# Reading a minibinder interface, swap by swap

The starting design is a 65-residue minibinder that sets two helices and their connecting loop against a cupin type-1 domain-containing protein from an Acidobacteriota bacterium.

Target: MVVGVCNVAVFGQRTTGGAGTVIRRQAPTDKAVDFSQSDLNAEFQEMATKKIATVRLLEGGAYNVNIRRLEGAETALVHGKKTDVWVVREGEGTLVTGGELVDPRKGAEEGDASGSSIRGGQSRPIKVGDVVFIPAGVPHGVREVKGHIVFLNIRFDTK

Starting binder: GPTPAERREIERQLREVRRARQKFRRQFLKKIRPNEGRVSGSQERYFDRTQAEFNATRYELLALL

Modelled complex:
Amino acid sequence: MVVGVCNVAVFGQRTTGGAGTVIRRQAPTDKAVDFSQSDLNAEFQEMATKKIATVRLLEGGAYNVNIRRLEGAETALVHGKKTDVWVVREGEGTLVTGGELVDPRKGAEEGDASGSSIRGGQSRPIKVGDVVFIPAGVPHGVREVKGHIVFLNIRFDTK
Amino acid sequence: GPTPAERREIERQLREVRRARQKFRRQFLKKIRPNEGRVSGSQERYFDRTQAEFNATRYELLALL
């Protein structure tokens, strides 16, 4: 092995997959809930400080409202029965959609899978204010992040 | 399609699944509250797989309507 490149040691730090998840509460069925801008900003700050990658603000089973924070590439995903809507709140990154998952591993729900990458697909930059719609069955993942990206991730059954 | 009696029974079972799922989520959230809602990887996988099982049962019942 040729040893002389300092960058090899940096690869010990994980940017996705190793960060924690927090589940806040069950989604109510009999009243509306809102999250003010200050509520959301407080969550973003806590996620940065405590290295939390995912906050599930409301967990409803068939739907959930989440915040995702990434500092690098993530595992590519496909959801068998759920559609994602993202709203980018901080930072920017490169989103890949479509194509085929590489090295697929089954997930929790029928049709769910994760992959190490996506072969093919379409890449596009996403940044603050962008809205992304990803229907069930479409592979997706953030491939590249400069600094960090925070997005709201509303996920719901459509199958 | 189902007879009126069969529809009533399917709808009853759908209500029971919904109640059981809500109870599961409530109990799970109580368990993680002392850790401020943080879940381990294995806890998250268990939660997600149990939710998927409830969904599968729900879809099987809906398909009968």

Nothing here is measured: all structures and effects on binding are computed predictions.

The binder's first helix lies over target Gln26 and Gly60, and its loop pairs backbone to backbone with the strand carrying target Thr21 and Ile23. Its second helix runs past target Arg56 toward Glu109 and Lys81. Each design modifies the running best, initially this starting sequence.

## 1. p.Ala52Leu

Binder Ala52, in the second helix, packs against target Ala108 and Glu109. Predicted binding deteriorates sharply after the swap. No reliable pose emerges, perhaps because leucine is too bulky for this space.

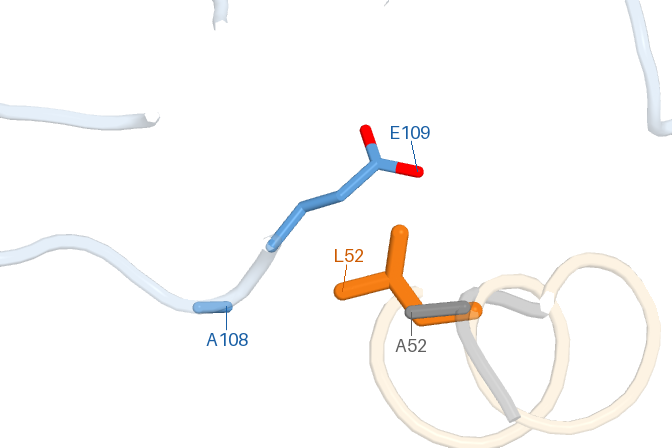
Binder p.Ala52Leu, old side chain gray and new orange, with target Ala108 and Glu109 in blue. Each close-up shows one of several predicted models, with close polar atoms joined by dashes; the discussion ignores those that don't recur across predictions.

## 2. p.Tyr59Glu

Binder Tyr59, further along that helix, lies against target Lys81 and Lys159 and hydrogen-bonds to Asp157. The predicted effect on binding is neutral, and tyrosine stays. Glutamate forms a salt bridge with target Lys81 but sits near Glu110, so attraction and repulsion may cancel.

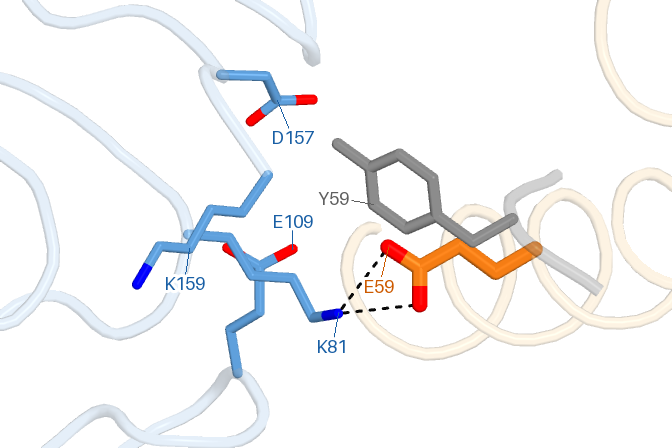
Binder p.Tyr59Glu with target Lys81, Glu109, Asp157 and Lys159.

## 3. p.Tyr59Met

The same tyrosine, with its lysine packing and hydrogen bond, becomes methionine. Modelled association with the target seems to deteriorate. Methionine finds no lasting contact, probably because it offers little to a charged patch.

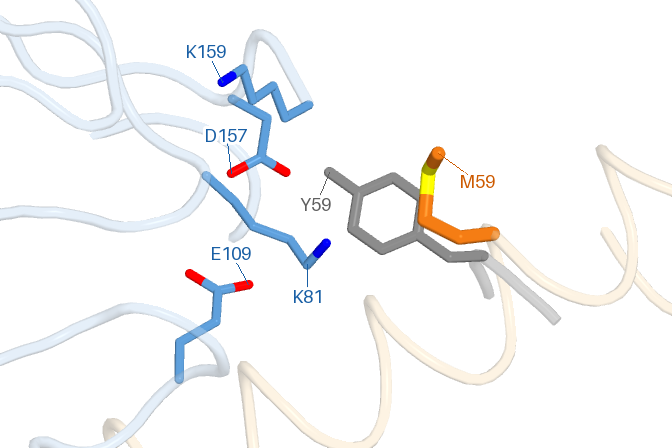
Binder p.Tyr59Met with target Lys81, Glu109, Asp157 and Lys159.

## 4. p.Glu36Asp and p.Tyr59Arg

Tyr59 changes alongside the binder's loop residue Glu36, which bridges to target Lys50 but lies near Glu46. Were the binder to take on both swaps, the expected result would be improved binding, so this becomes the running best.

Asp36 only grazes target Val22 and Arg24. Arg59 packs against target Lys81 and forms salt bridges with Glu109 and Asp157, despite nearby Lys82. Those bridges are a plausible cause, though neither swap is tested alone.

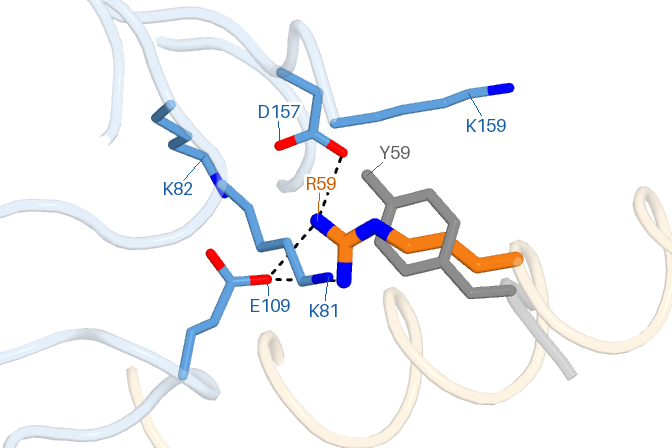
Binder p.Tyr59Arg with target Lys81, Lys82, Glu109 and Asp157.

## 5. p.Gln22Met

Binder Gln22, in the first helix, brushes target Gln26 and Thr29. Relative to the running best, the predicted interaction is neither stronger nor weaker, and glutamine stays. Met22 hydrogen-bonds to target Gln26 through its backbone, which needs no particular side chain.

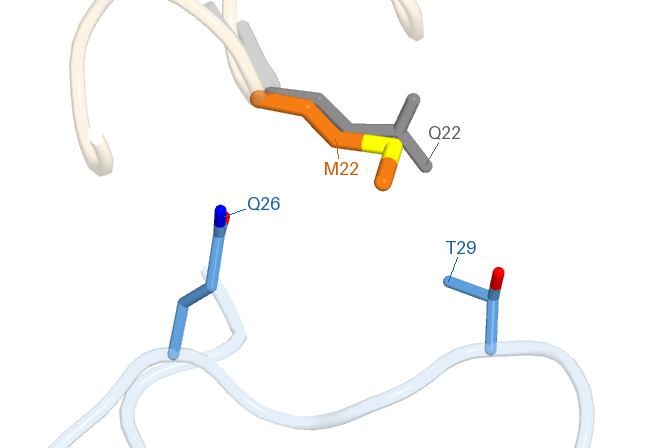
Binder p.Gln22Met with target Gln26 and Thr29.

## 6. p.Glu44Ile and p.Asp48Ala

Both second-helix acids form salt bridges with target Arg56, and binder Glu44 also hydrogen-bonds to target Thr21. Against the running best, this variant loses on predicted affinity. The replacements barely reach the target, and leaving Arg56 without its charged partners is the likely cost.

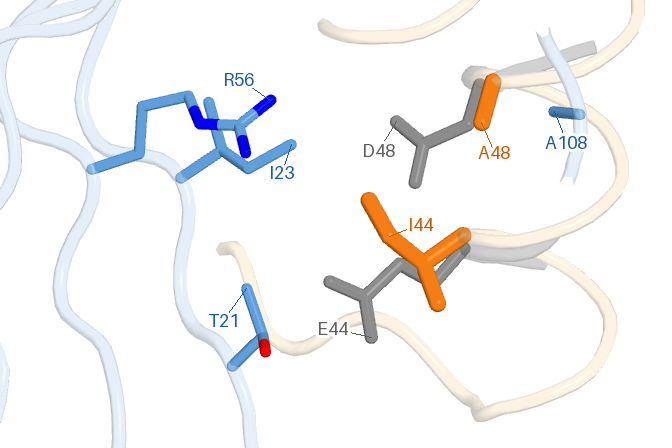
Binder p.Glu44Ile and p.Asp48Ala with target Thr21, Ile23, Arg56 and Ala108.

## 7. p.Asp36Glu and p.Arg38Gln

In the binder's loop, Asp36 grazes the target, while Arg38 rests on target Val22 and hydrogen-bonds to the Lys51 backbone. Computed binding deteriorates greatly after these swaps, with no dependable pose. The starting design accommodates Glu36, so suspicion falls on losing Arg38, without proof.

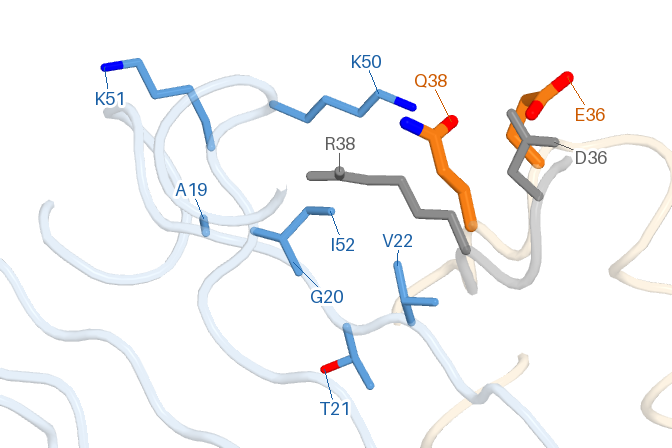
Binder p.Asp36Glu and p.Arg38Gln, overlaid on the earlier pose, with target Val22, Lys50 and Lys51.

## 8. p.Ala52Gln

Binder Ala52, against target Ala108 and Glu109, now receives a polar replacement. The prediction for binding is strongly unfavorable. Gln52 still touches target Glu109, but binder Asn55 loses its hydrogen bond to that residue. Since leucine also fares badly, size appears to be the problem.

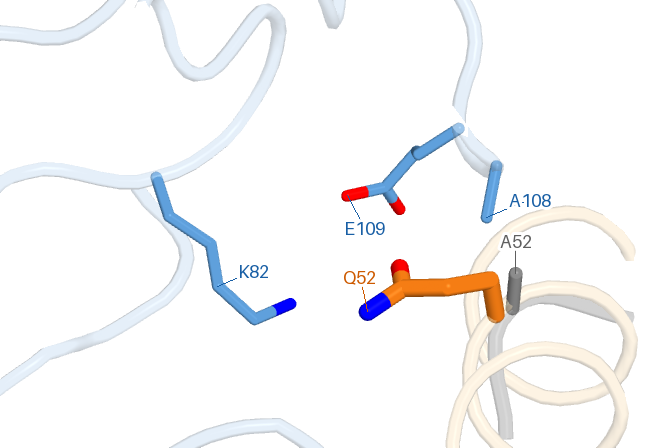
Binder p.Ala52Gln with target Lys82, Ala108 and Glu109.

## 9. p.Glu44Ser

Binder Glu44, partner of target Thr21 and Arg56, changes alone. With serine, modelled association seems to deteriorate severely. Ser44 holds no steady contact, and binder Asp48 also loses its bridge to target Arg56. Glutamate's reach and charge probably anchor this region.

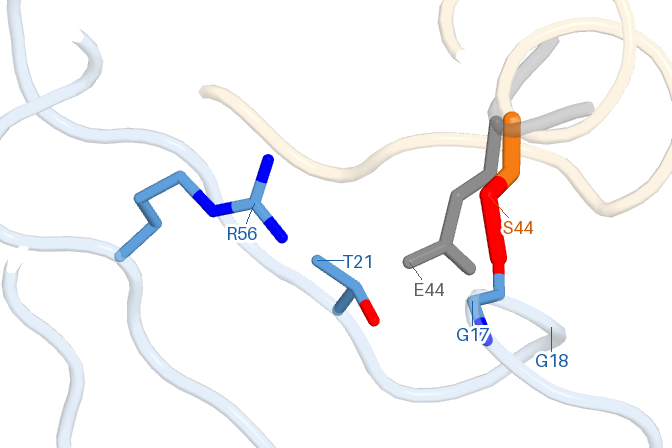
Binder p.Glu44Ser with target Thr21 and Arg56.

## 10. p.Leu29Met and p.Arg59Gln

Binder Leu29, in the first helix, covers target Ile23, Arg25 and Gln26, while binder Arg59 bridges to target Glu109 and Asp157. Adopting both swaps would bring a large predicted loss of binding.

Met29 no longer touches target Gln26, and Gln59 trades the salt bridges for a hydrogen bond to the target's Lys159 backbone. Either change could be responsible.

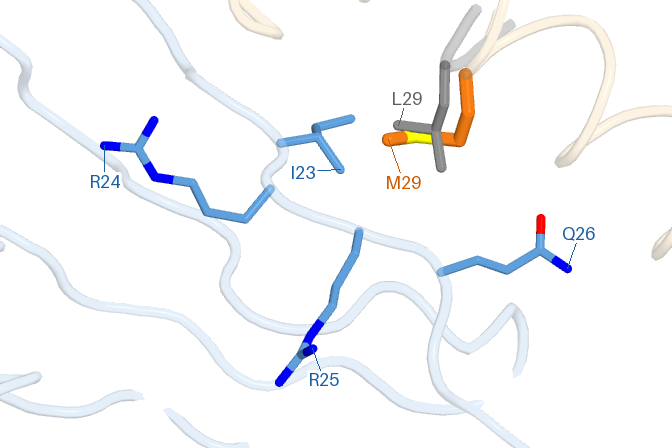
Binder p.Leu29Met with target Ile23, Arg25 and Gln26.

## 11. p.Val39Ser and p.Gln51Val

Binder Val39, in the loop, pairs with the target's Thr21 backbone and packs against Thr21 and Ile23. Binder Gln51, in the second helix, hydrogen-bonds to target Glu59. The swaps make the predicted interaction much weaker than the running best's.

Ser39 retains backbone pairing and Val51 meets target Gly61, but the pose shifts and both bridges to target Arg56 disappear. The old side chains may together hold the binder in register.

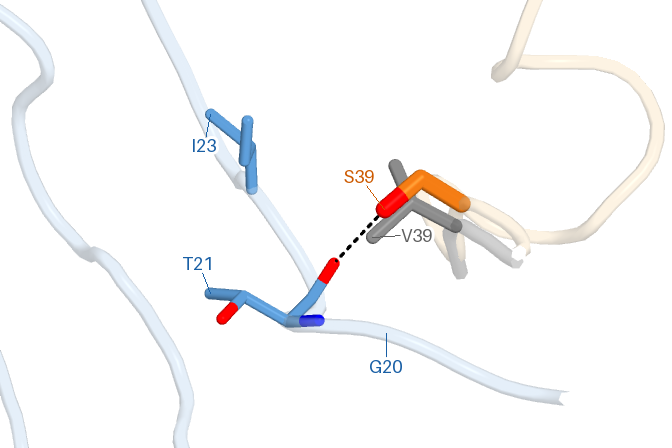
Binder p.Val39Ser with target Gly20, Thr21 and Ile23.

## 12. p.Arg18His and p.Arg45Tyr

These binder arginines, one in each helix, have no stable target contact. The variant wins on predicted affinity and becomes the running best.

His18 skims target Thr29, Tyr45 packs against target Ala108, and binder Arg49 gains a hydrogen bond to that alanine's backbone. An aromatic ring covering the small residue could explain the gain, but the swaps are not separated.

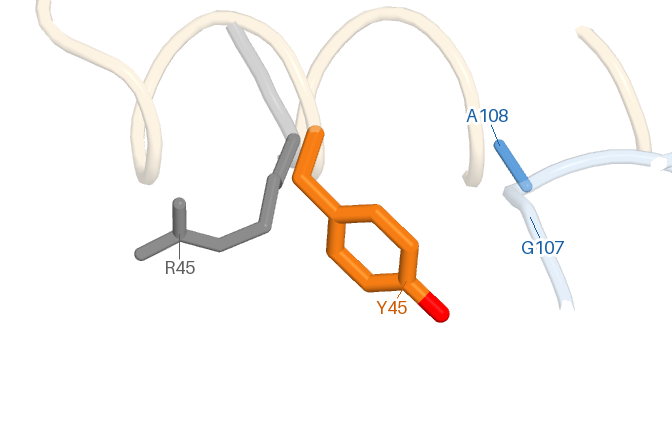
Binder p.Arg45Tyr with target Gly107 and Ala108.

## 13. p.Gly37Ile and p.Arg38Ala

In the binder's loop, Gly37 pairs with the target's Ile23 backbone, while Arg38 contacts target Val22 and the Lys50 backbone. Predicted binding deteriorates steeply, and no convincing pose remains. A branched residue may distort the loop, alanine may lack the necessary reach, or both.

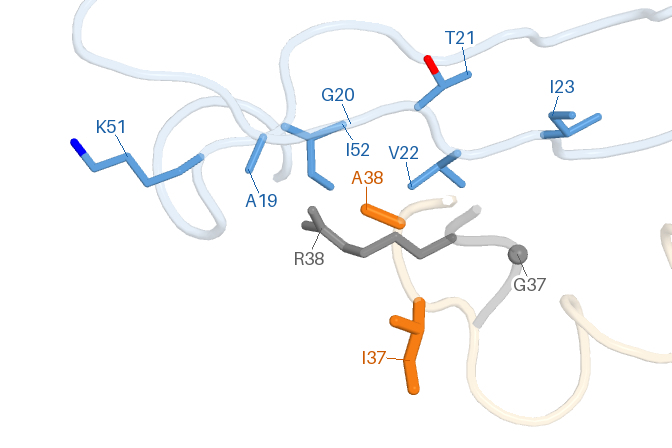
Binder p.Gly37Ile and p.Arg38Ala with target Val22, Ile23 and Lys51.

## 14. p.Glu44Tyr and p.Tyr45Met

Binder Glu44 holds target Thr21 and Arg56, and its neighbor Tyr45 covers target Ala108. The computed effect on binding is unfavorable. Tyr44 packs against target Gly18 and Thr21, while Met45 makes no consistent contact. The new packing apparently cannot replace the lost ring contact and both bridges to target Arg56.

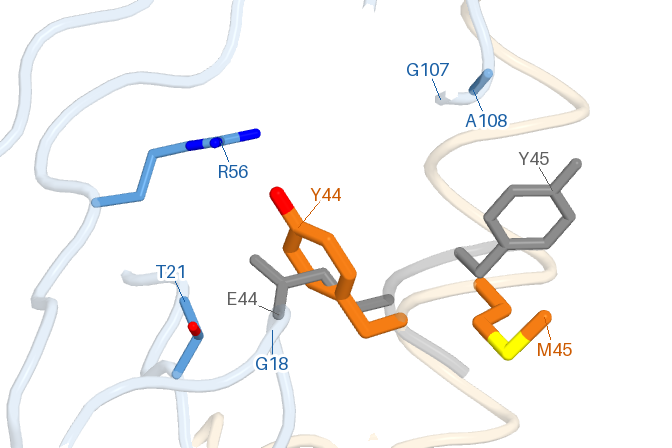
Binder p.Glu44Tyr and p.Tyr45Met with target Gly18, Thr21, Arg56 and Ala108.

## 15. p.Arg49Ile

Binder Arg49, in the second helix, hydrogen-bonds to the target's Ala108 backbone. With isoleucine, predicted association seems to deteriorate drastically. Ile49 packs against that alanine, but binder Tyr45 no longer does, and binder Glu44 loses its salt bridge. Branched bulk may unsettle the helix's fit.

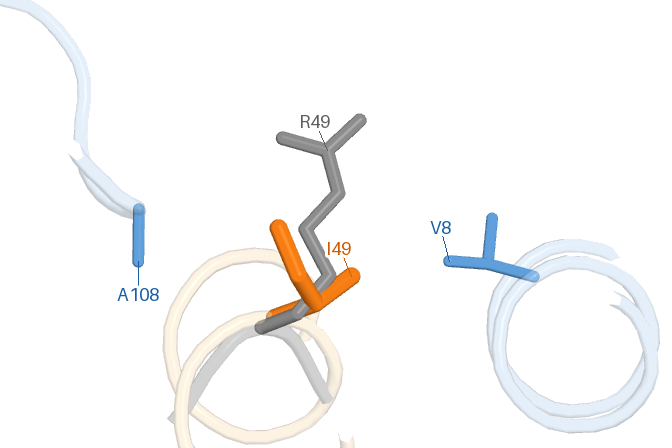
Binder p.Arg49Ile, with the old binder overlaid on the new pose, and target Val8 and Ala108.

## 16. p.Arg25Lys and p.Arg59Val

Binder Arg25, in the first helix, packs against target Gln26, Glu59 and Gly60, hydrogen-bonding to Gln26 and the Gly60 backbone. Binder Arg59 bridges to target Glu109 and Asp157. Were both swaps adopted, a major loss of binding would be expected.

Lys25 touches only target Gln26, and Val59 loses steady contact. The missing bridges are a likely contributor, although the swaps are confounded.

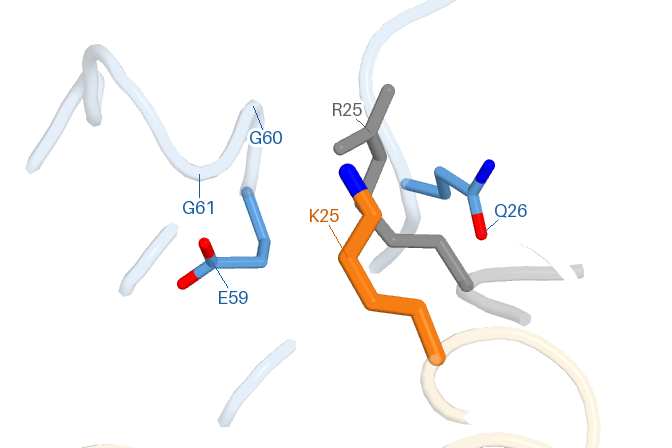
Binder p.Arg25Lys with target Gln26, Glu59 and Gly60.

## 17. p.Phe47Lys and p.Gln51Leu

In the binder's second helix, Phe47 rests on target Ile23 and Glu59, while Gln51 hydrogen-bonds to target Glu59 and touches Gly61. The modelled interaction becomes far weaker than the running best's, with no trustworthy pose. Placing charge beside a hydrophobic residue and removing a hydrogen bond could each be costly.

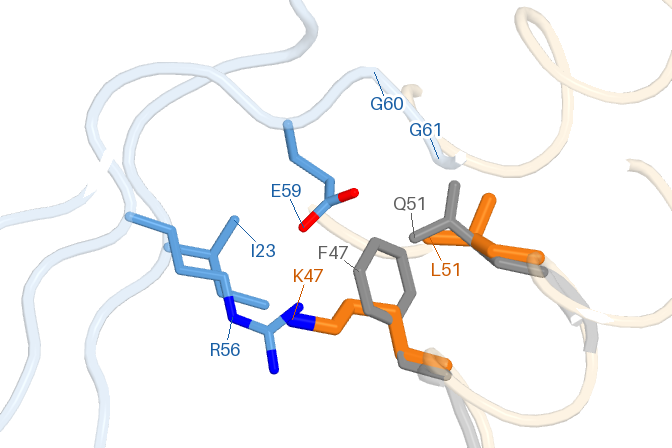
Binder p.Phe47Lys and p.Gln51Leu, overlaid on the earlier pose, with target Ile23, Glu59 and Gly61.

## 18. p.Arg25Ile

Binder Arg25, with its packing and hydrogen bonds around target Gln26 and Gly60, now changes alone. This variant wins on predicted affinity and becomes the running best.

Ile25 packs against both residues, while binder Gln22 and Arg26 gain hydrogen bonds to target Gln26. A compact hydrophobic side chain may let the helix settle more favorably.

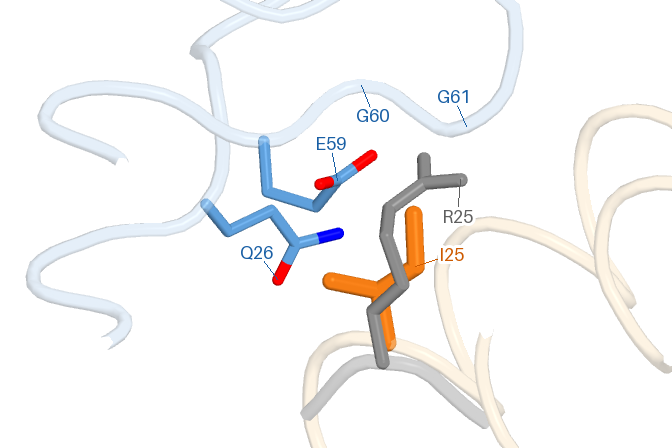
Binder p.Arg25Ile with target Gln26, Glu59 and Gly60.

## The overall best and what the target wants

Design 18 is the overall best, carrying p.Arg18His, p.Arg25Ile, p.Glu36Asp, p.Arg45Tyr and p.Tyr59Arg. Its interface is modelled with confidence, and its predicted binding is far better than the starting design's.

Final binder: GPTPAERREIERQLREVHRARQKFIRQFLKKIRPNDGRVSGSQEYYFDRTQAEFNATRRELLALL

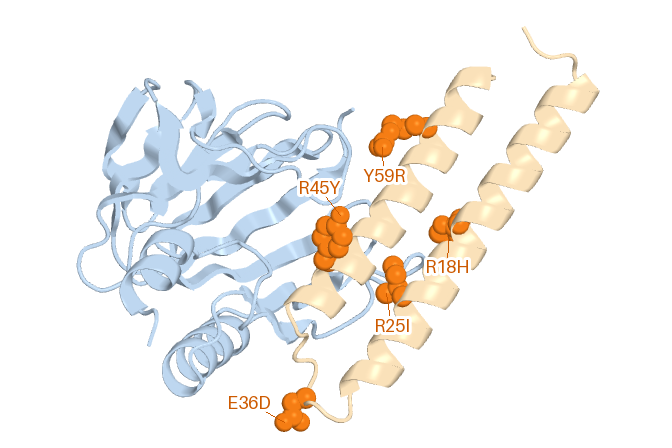
The final complex, target pale blue and binder pale orange, with side chains that differ from the start as orange spheres.

The predictions favor a binder with glutamate at 44 facing target Arg56, supported by an acid at 48. They also favor arginine at 49 reaching the target's Ala108 backbone, small alanine at 52 beside target Glu109, and compact hydrophobic isoleucine at 25 against target Gln26 and Gly60.

With less certainty, since the evidence comes from paired swaps, they favor binder Arg59 between target Glu109 and Asp157, and binder Tyr45 over target Ala108. The same caution applies to keeping the binder's Gly37, Arg38 and Val39 along the target strand, and its Leu29, Phe47 and Gln51.

On these predictions, a binder should avoid bulk at 52, isoleucine at 49, nonpolar replacements at 59, and anything that leaves target Arg56 without its acidic partners.